# A nanobody against a Rhodobacterales cupin domain protein

The target is a cupin domain protein from Rhodobacterales, possibly one domain of a longer sequence.

Target sequence: MEIKRGAVRNEGPADPEYFTGEVYMSNLSKHEAPGRTGVLSVRFSPGGRTNWHTHPYGQTLVVTDGNGWVQKDGDAKQEIAPGDVVVIPAGVRHWHGATDTSQMTHIAIGERDEIGTAHWEEAVSDADYLG

Starting nanobody, numbered sequentially along the chain: QVQLVESGGGLVQAGGSLRLSCAASESLSSFLLAGWFRQAPGPEREFVATIRIRSGKTYYRNSVKGRFTISRDNAKNTVYLQMNNMKPEDTAVYYCAAPNSSIGFSADFFDYWGQGTQVTVSS

Co-folded model of the target and the binder:
């Protein structure tokens, strides 16, 4: 059993291959086989966001601080706030991030396939992000 | 098993320079990326720099941008960290690392680590 103390949590930049803007993350937990659950904390600066992507087994986001946006492909962008839980079904193409005026932090929970927890697509343009 | 071995650490005066090397036991082309981390007294290994092996694209911690340069030599299976205009706050054990897969550059995403090399910057 391991306790990862919140006061000493490692944080580093998100890989800019998959994220736009200033984005930072911590790897909170990764269960080894036969488990496949991963849990991240992700902190977005204003304007920060993921690329478009899907999750083979879905994703749950728990917003812990700030204000963010989420958008399912084909739908209008929606705002999310602390305490909100976003449930993204498997195969649903989406992105999420901070608003243009606020930082946002969320917990992300997902399950790995042979590639990972996400299948990454293209960056979200400023026009799409703001639209 | 992949082995990473750092060298080049030591004592330097503030404003001085050091070059760290990280020799890999396997071809660098087998890695997506490699990085440097550092640990001052305390529990946290902090991100310093990464390089994508194929493209050569680099990313830096903001506090070292313009002072540090990460590079690689695929023929020598070696990753370098050139550290210029060093400051006392750069004092730490420096680690070379590589991930199996990567979404971010916190230490918890990296699977292969060297033993570390001490860098001390005196004022």
């Amino acid at each position: 059993m391991e306790i990862k103390r919140g006061a000493v949590r490692n944080e580093g930049p998100a890989d800019p291959e998959y994220f736009t803007g200033e984005v930072y993350m911590s790897n909170l937990s990764k269960h080894e086989a036969p488990g496949r659950t991963g849990v991240l904390s992700v902190r977005f600066s204003p304007g920060g966001r993921t690329n478009w992507h899907t999750h083979p087994y879905g994703q749950t986001l728990v917003v812990t601080d700030g204000n963010g946006w989420v958008q399912k492909d084909g739908d209008a962008k929606q705002e999310i706030a602390p305490g909100d839980v976003v449930v993204i079904p498997a195969g649903v193409r989406h992105w999420h991030g901070a608003t243009d005026t606020s930082q946002m932090t969320h917990i992300a929970i997902g399950e790995r396939d042979e590639i990972g927890t996400a299948h990454w697509e293209e960056a979200v343009s400023d026009a799409d992000y703001l639209g | 098993q992949v082995q990473l071995v750092e060298s080049g650490g030591g004592l330097v005066q503030a404003g001085g320079s050091l070059r760290l090397s990280c020799a890999a036991s396997e071809s660098l082309s087998s890695f997506l990326l490699a990085g440097w981390f550092r640990q001052a007294p305390g529990p946290e290994r902090e991100f310093v720099a990464t390089i994508r092996i194929r493209s050569g694209k680099t990313y830096y911690r903001n506090s070292v941008k313009g002072r540090f340069t990460i590079s690689r030599d695929n023929a020598k299976n070696t990753v370098y960290l050139q550290m210029n205009n060093m400051k006392p706050e750069d004092t730490a054990v420096y680690y070379c690392a590589a991930p199996n897969s990567s979404i971010g550059f916190s230490a918890d995403f990296f699977d292969y680590w060297g033993q570390g090399t001490q860098v001390t910057v005196s004022s």

All structures and effects on binding described here come from computation on modelled interfaces; none has been measured in an experiment.

## 1. D108T

D108 sits in CDR3. In the starting design its backbone hydrogen-bonds to target N27, and its side chain rests against the same residue. The candidate carries a single replacement, D108T.

For the D108T variant, binding to the target is predicted to improve. T108 keeps the backbone hydrogen bond and adds one from its side chain to the backbone of N27, while also touching target N10. Nearby, binder S106 gains a hydrogen bond to the backbone of N10, and F109 reaches target S26. A likely reason is that threonine offers a small hydroxyl here without aspartate's negative charge. D108T is carried forward, and this candidate becomes the parent.

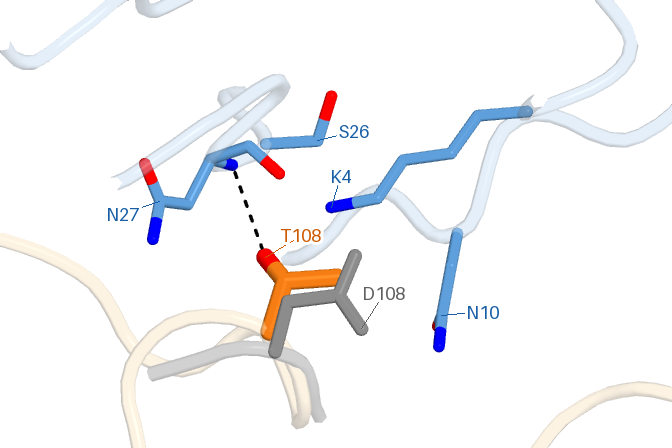
Close-up of D108T, with the old side chain in gray, the new one in orange and target residues K4, N10, S26 and N27 in blue. Throughout, dashed lines are the polar contacts of just the one model drawn; the text follows the consensus of the predictions, so the two can differ.

## 2. L32E, N100K and S101E

This candidate combines one CDR1 replacement, L32E, with two in CDR3, N100K and S101E. In the parent, L32 and N100 have no steady contact with the target, and S101 only grazes target I115.

Together, L32E, N100K and S101E probably improve binding. The visible change is at E101, which lies against target G116 and hydrogen-bonds through its side chain to the backbone of T117. E32 and K100 still touch nothing steadily. The longer, polar side chain at 101 may account for part of the gain, but the three replacements are not separated. All three are carried forward into the new parent.

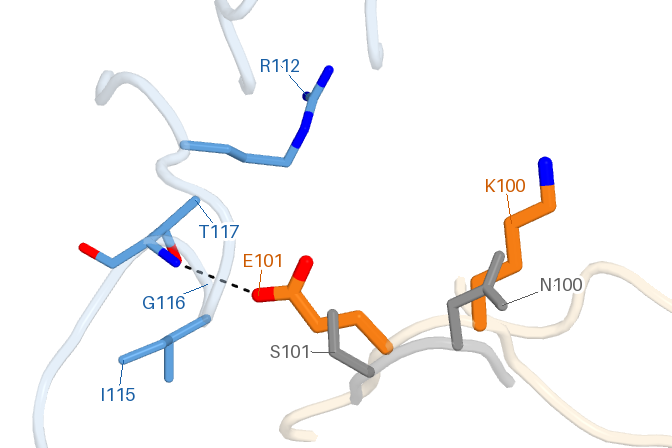
Close-up of S101E and N100K beside target residues R112, I115, G116 and T117.

## 3. L28I, A34I and F109M

L28 and A34, both in CDR1, make no steady target contact. F109, in CDR3, covers target M25, S26, N27 and L40. The candidate carries L28I, A34I and F109M.

With these three replacements, the binder is expected to bind the target as before. M109 holds on to M25 and L40 but leaves S26 and N27, and the backbone hydrogen bond from T108 to N27 disappears. In exchange, E32 hydrogen-bonds to target Y18 and E101 forms a salt bridge with target R112. These gains and losses may roughly cancel. None of the replacements is kept, and the parent stays as it was.

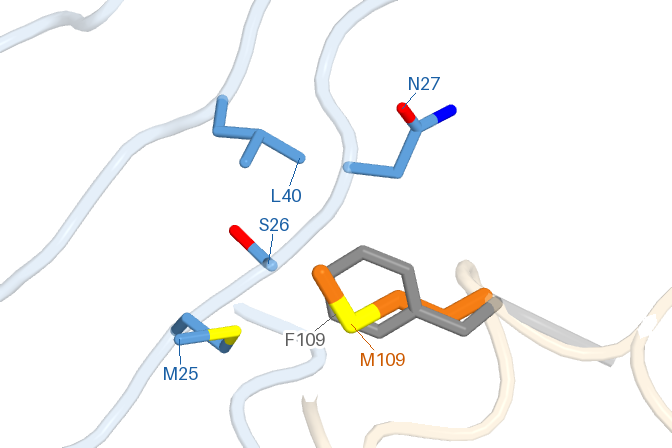
Close-up of F109M beside target residues M25, S26, N27 and L40.

## 4. Y59K, T108Y and F109Q

Y59, in CDR2, rests on target P16. In CDR3, T108 is hydrogen-bonded to N27 through both backbone and side chain and also touches N10, while F109 covers M25, S26, N27 and L40. The candidate changes all three positions: Y59K, T108Y and F109Q.

The binder is changed by Y59K, T108Y and F109Q together. What follows for binding is, by prediction, a severe impairment. The binder settles in a different pose. K59 still meets P16, and Q109 touches M25 and hydrogen-bonds to the backbones of M25 and N27, but Y108 now pairs backbone to backbone with target D15 instead of holding N27. Tyrosine's bulk at 108 may be part of the problem, though the trio cannot be untangled here. The parent is unchanged.

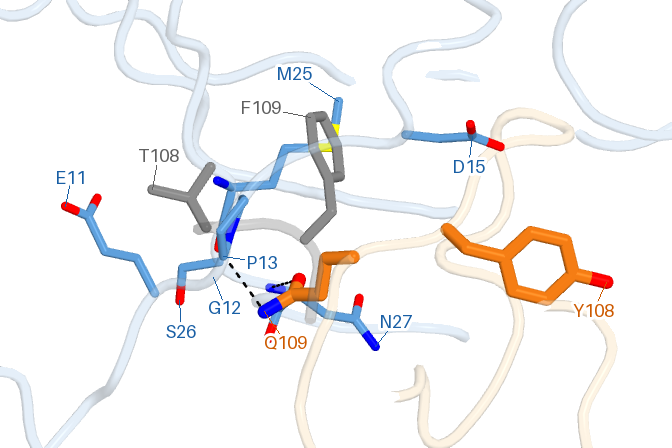
Close-up of F109Q and T108Y, with the old binder laid onto the new pose, beside target residues E11, G12, P13, D15, M25, S26 and N27.

## 5. S55T and F109Q

S55, in CDR2, has no steady contact with the target. F109 still covers M25, S26, N27 and L40. The candidate carries S55T and F109Q.

With S55T and F109Q in place, predicted binding to the target is stronger than for the parent. T55 touches nothing, and Q109 keeps only M25. S106 leaves target E11, and T108 gives up its backbone hydrogen bond to N27 but keeps the one from its side chain. Meanwhile two framework residues engage: P43 rests on target V8, and the backbone of R45 hydrogen-bonds to N10. Those framework contacts may outweigh what is lost around 109, but the share owed to each replacement is unknown. Both are carried forward, giving a new parent.

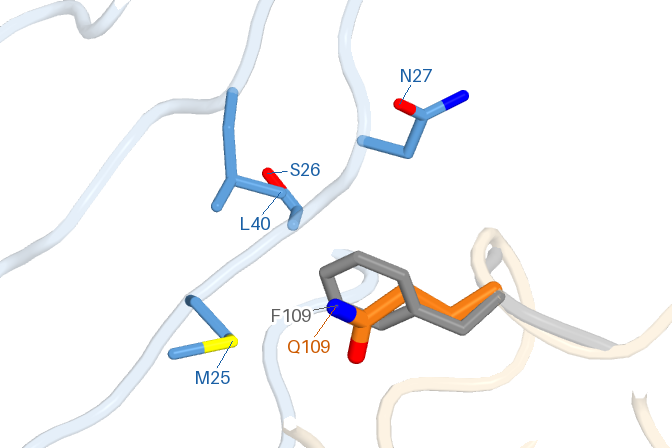
Close-up of F109Q beside target residues M25, S26, N27 and L40.

## 6. I53W

I53 lies in CDR2 and makes no steady contact with the target. The candidate replaces it with a much larger aromatic residue, I53W.

I53W is predicted to leave the binder as potent as the parent at binding the target. W53 finds no steady contact either. The likeliest reading is that this position is too far from the target for even a large side chain to matter. The parent stays.

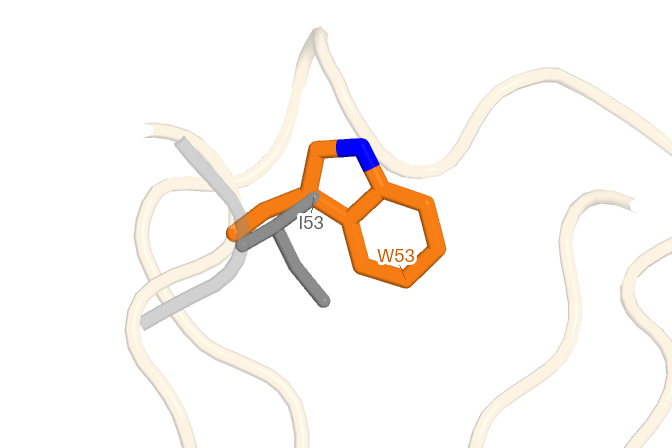
Close-up of I53W, where no target residue is close enough to be drawn.

## 7. S102P and F105L

Both positions are in CDR3. S102 only brushes target D15 and Y18. F105 pairs backbone to backbone with target P13 and lays its ring against P13, D15 and P16. The candidate carries S102P and F105L.

For the S102P and F105L variant, binding to the target probably deteriorates. L105 keeps the backbone pairing but loses P16, and P102 brushes the same residues as before. E101 gains contacts with G116 and T117, while the framework contacts of P43 with V8, R45 with N10 and F47 with P13 all vanish. Leucine lacks the flat aromatic face that suits prolines, which may explain some of the loss, although S102P could contribute too. Neither replacement is kept.

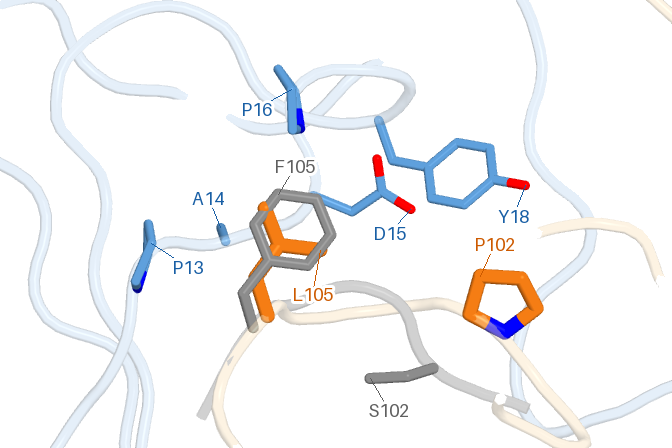
Close-up of F105L and S102P beside target residues P13, A14, D15, P16 and Y18.

## 8. L33F

L33, in CDR1, has no steady target contact in the parent. The candidate replaces it with phenylalanine, L33F.

L33F probably makes no difference to binding. F33 just reaches target D15, and no other contact changes. So slight a touch, between an aromatic ring and a charged residue, is probably worth little. The parent remains.

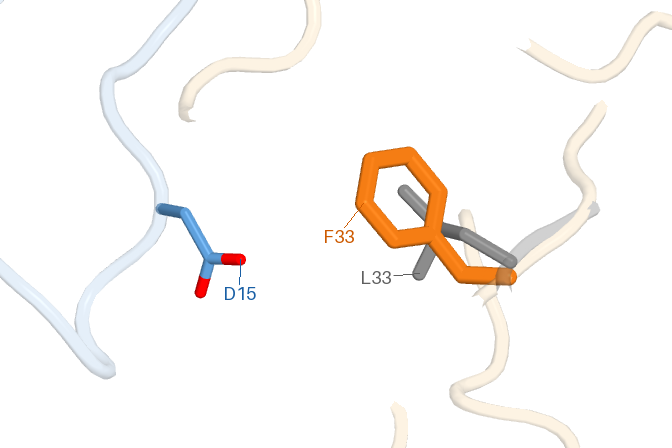
Close-up of L33F beside target residue D15.

## 9. R52H, A107T and T108N

R52, in CDR2, forms a salt bridge with target D15. In CDR3, A107 only skims N10, while T108 rests on N27 and hydrogen-bonds through its side chain to that residue's backbone. The candidate carries R52H, A107T and T108N.

With these three replacements, the binder is predicted to hold the target much more loosely. Yet new polar contacts do form: H52 hydrogen-bonds to D15 and touches E17, T107 hydrogen-bonds to N10, and N108 adds S26 to its bond with the N27 backbone. S106 moves onto E11 but loses its hydrogen bond to N10, and the framework contacts of P43 and R45 go as well. Weaker charge pairing between histidine and D15 is one plausible cause, but the three replacements arrive together. The parent is kept.

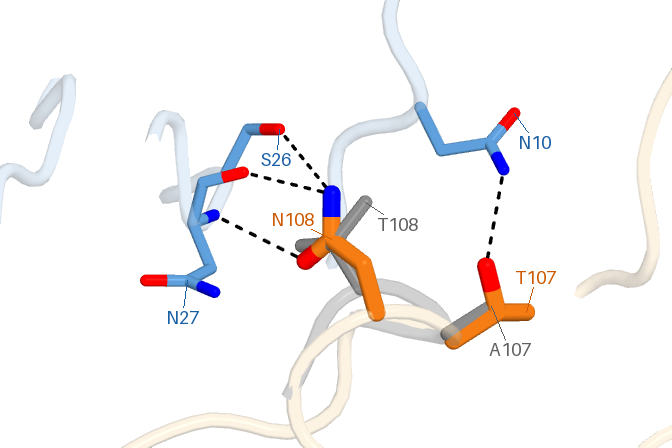
Close-up of T108N and A107T beside target residues N10, S26 and N27.

## 10. L33F and A34I

These neighbours in CDR1 both lack steady target contacts in the parent. The candidate pairs L33F with A34I.

The binder is changed by L33F and A34I. What follows for binding is, as modelled, no net effect. F33 again just reaches D15, and I34 touches nothing. E32 now lies close to D15, an unfavorable meeting of two negative charges, but evidently too mild to shift the prediction. The parent stays.

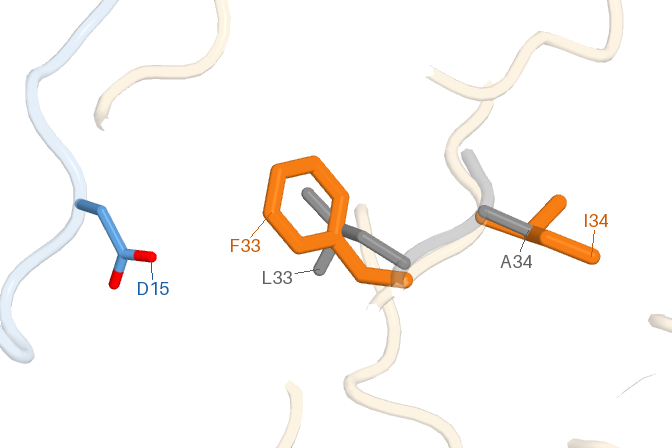
Close-up of L33F and A34I beside target residue D15.

## 11. A34I and P99V

A34, in CDR1, and P99, in CDR3, make no steady contact with the target. The candidate carries A34I and P99V.

With A34I and P99V in place, predicted binding to the target is far weaker than for the parent. The new side chains touch nothing, but contacts disappear elsewhere: P43 with V8, R45 with N10, and Q109 with M25. Since A34I is tolerated alongside L33F, suspicion falls on P99V. Proline is unusually rigid, and losing it may let CDR3 drift. The parent is unchanged.

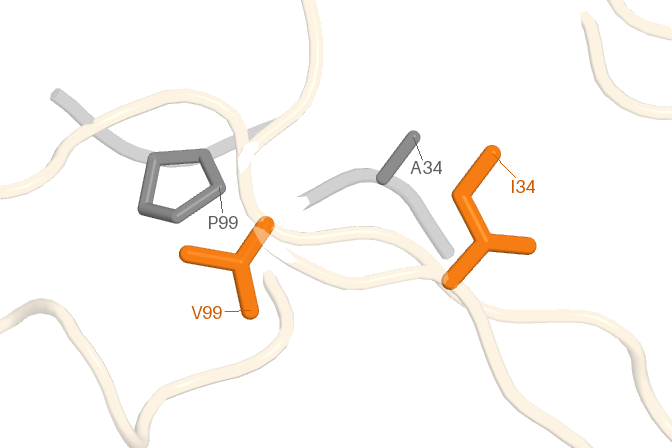
Close-up of P99V and A34I, where no target residue is close enough to be drawn.

## 12. G104Y

G104, in CDR3, passes close to target P13, A14, D15 and M25 with only fleeting contact. The candidate puts a large aromatic residue there, G104Y.

G104Y is predicted to render the binder much less potent than the parent at binding the target. The pose shifts, and Y104 merely skims I115 and G116. P43 loses V8, and the hydrogen bonds from R45 and S106 to N10 are gone. There is probably no room for a bulky side chain where glycine sits so near the target. The parent is kept.

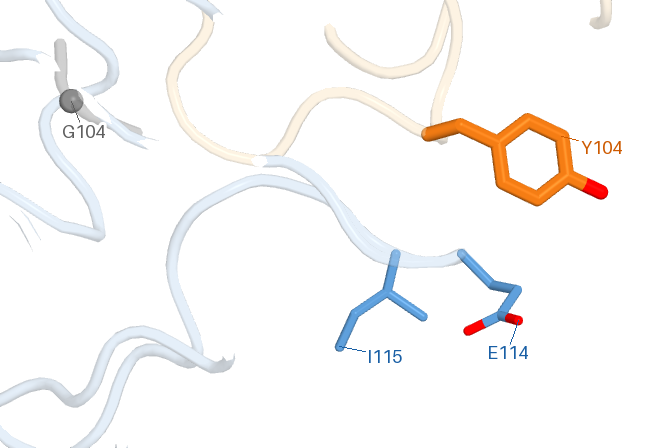
Close-up of G104Y, with the old binder laid onto the new pose, beside target residues E114 and I115.

## 13. Y59R

Y59, in CDR2, rests on target P16. The candidate carries Y59R alone.

For the Y59R variant, binding to the target is predicted to deteriorate sharply. The model no longer places the binder reliably, so there are no new contacts to interpret. Losing the aromatic surface against P16 is a reasonable suspect, but no more than that. Y59 stays in the parent.

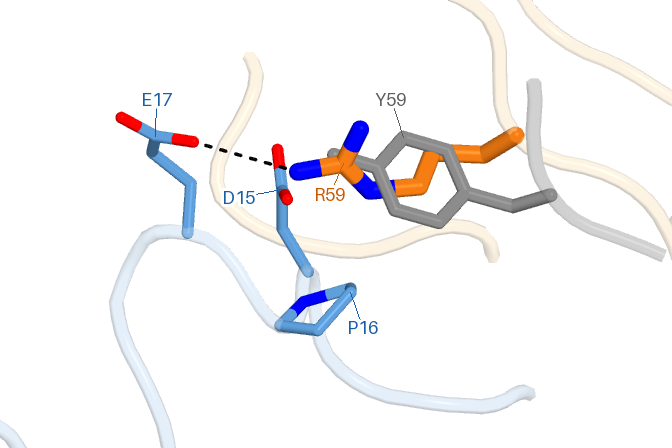
Close-up of Y59R beside target residues D15, P16 and E17.

## 14. L28I, L33F and Q109F

In the parent, L28 and L33 in CDR1 have no steady target contact, and Q109 in CDR3 touches only M25. The candidate carries L28I and L33F and returns position 109 to phenylalanine, Q109F.

Together, L28I, L33F and Q109F probably impair binding. F109 recovers M25, S26, N27 and L40, E101 forms a salt bridge with R112, S106 touches E11, and T108 regains its backbone hydrogen bond to N27. The only listed loss is the hydrogen bond from R45 to N10. The contacts alone therefore do not explain the result. L33F is neutral by itself, which leaves Q109F as the more likely culprit, though not an isolated one. The parent remains.

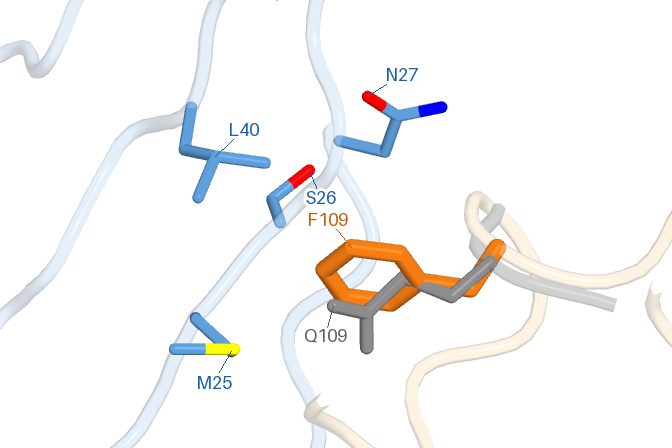
Close-up of Q109F beside target residues M25, S26, N27 and L40.

## 15. K57H, F105Y and T108V

K57, in CDR2, forms a salt bridge with target E17. In CDR3, F105 lies against P13, D15 and P16 and pairs with the P13 backbone, while T108 is bonded to the N27 backbone through its side chain. The candidate carries K57H, F105Y and T108V.

With these replacements, the binder is expected to bind the target much more loosely. It adopts a different pose. H57 still reaches E17, now by a hydrogen bond, but Y105 has left the prolines and only skims S29, G38, G116 and T117. V108 pairs backbone to backbone with D15. Valine has no hydroxyl with which to hold N27, a possible factor among three that cannot be separated. The parent is unchanged.

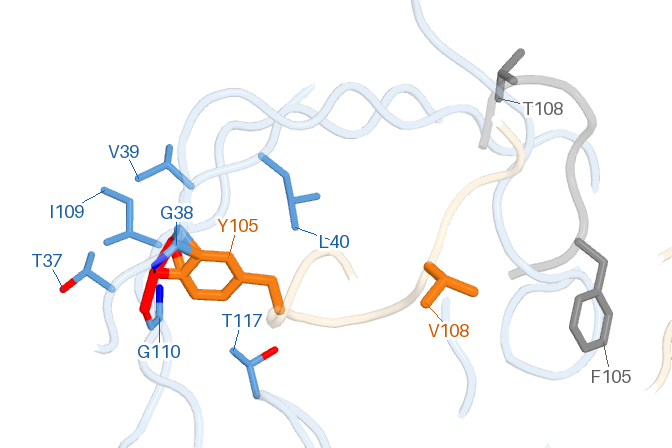
Close-up of F105Y and T108V, with the old binder laid onto the new pose, beside target residues T37, G38, V39, L40, I109, G110 and T117.

## 16. Q109W

Q109, in CDR3, touches target M25. The candidate exchanges it for the largest aromatic residue, Q109W.

The binder is changed by Q109W. What follows for binding is, by prediction, a marked impairment. W109 spreads over M25, N27 and L40, and T108 regains its backbone hydrogen bond to N27. However, the hydrogen bonds from R45 and S106 to N10 both disappear. The bulk of tryptophan may push these neighbours out of place. The parent keeps Q109.

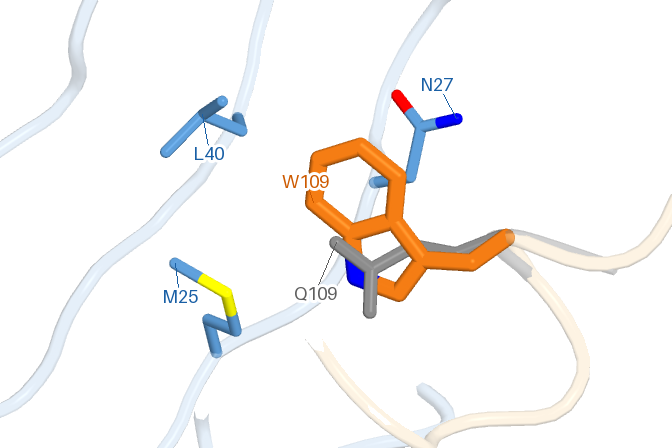
Close-up of Q109W beside target residues M25, N27 and L40.

## 17. S106Y and T108D

Both positions are in CDR3. S106 hydrogen-bonds through its side chain to the backbone of N10, and T108 does the same with N27. The candidate carries S106Y and T108D.

With S106Y and T108D in place, predicted binding to the target is far weaker than for the parent. Y106 covers G12, M25 and N27, and D108 still touches N27, but both side-chain hydrogen bonds are gone. So are the contacts of P43 with V8, R45 with N10 and I103 with F19. Losing two small hydroxyls that suit the target's backbone is a likely contributor, with the share of each replacement unresolved. The parent is kept.

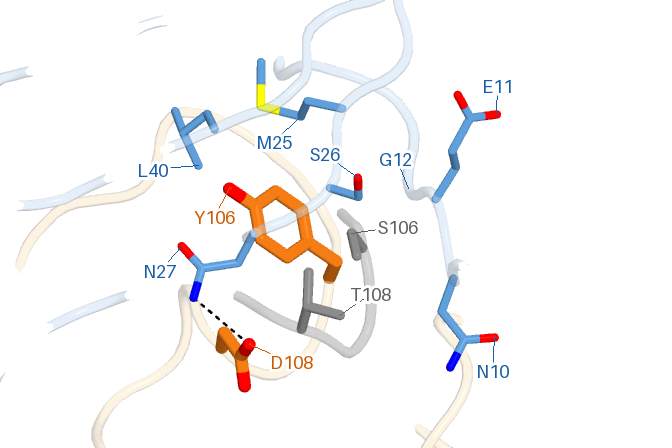
Close-up of S106Y and T108D beside target residues N10, E11, G12, M25, S26, N27 and L40.

## The resulting design

The best design overall is the candidate from trial 5. It carries D108T, L32E, N100K, S101E, S55T and F109Q, and is predicted to bind far better than the starting nanobody.

Final sequence: QVQLVESGGGLVQAGGSLRLSCAASESLSSFELAGWFRQAPGPEREFVATIRIRTGKTYYRNSVKGRFTISRDNAKNTVYLQMNNMKPEDTAVYYCAAPKESIGFSATQFDYWGQGTQVTVSS

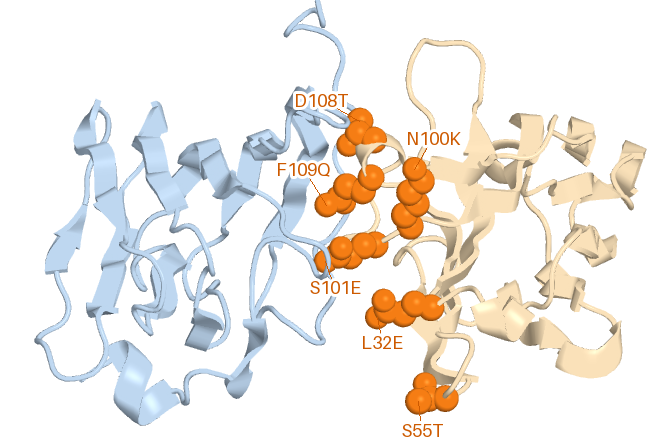
The whole final complex, with the target in pale blue, the binder in pale orange and the side chains that differ from the start as orange spheres.

## What this target wants from a binder

The predictions favor a CDR3 that fits closely along the loop from N10 to P16 and the strand from M25 to N27. I103, never replaced here, supplies a greasy side chain against Y18, F19, M25 and W120. F105 offers an aromatic ring to P13 and P16; both leucine and tyrosine fare worse there, though always in company. G104 should stay small.

Positions 106 and 108 favor short hydroxyl side chains that can bond to the target's backbone. Threonine beats aspartate at 108 in a direct comparison, while the other replacements at these two positions fail only in combinations. At 109, glutamine looks preferable to large aromatics: tryptophan is clearly unfavorable alone, and the case against phenylalanine is weaker because other edits came with it.

In CDR2, Y59 belongs against P16, and arginine is a poor substitute. Positive charges at 52 and 57 suit the acidic D15 and E17, although histidine was never tried alone at either position. The framework also takes part, through P43, E44, R45 and F47 against V8, R9, N10 and P13, and many of the weaker candidates lose some of these contacts.

Residues without target contacts are not all free to change. Positions 33 and 53 tolerate larger side chains, but P99 is best left alone. The gain from L32E, N100K and S101E belongs to the group, and E101's own contacts come and go between models. Above all, the predictions advise against adding bulk near N10 and N27 merely to cover more surface: several candidates gain contacts there and are still expected to bind less well.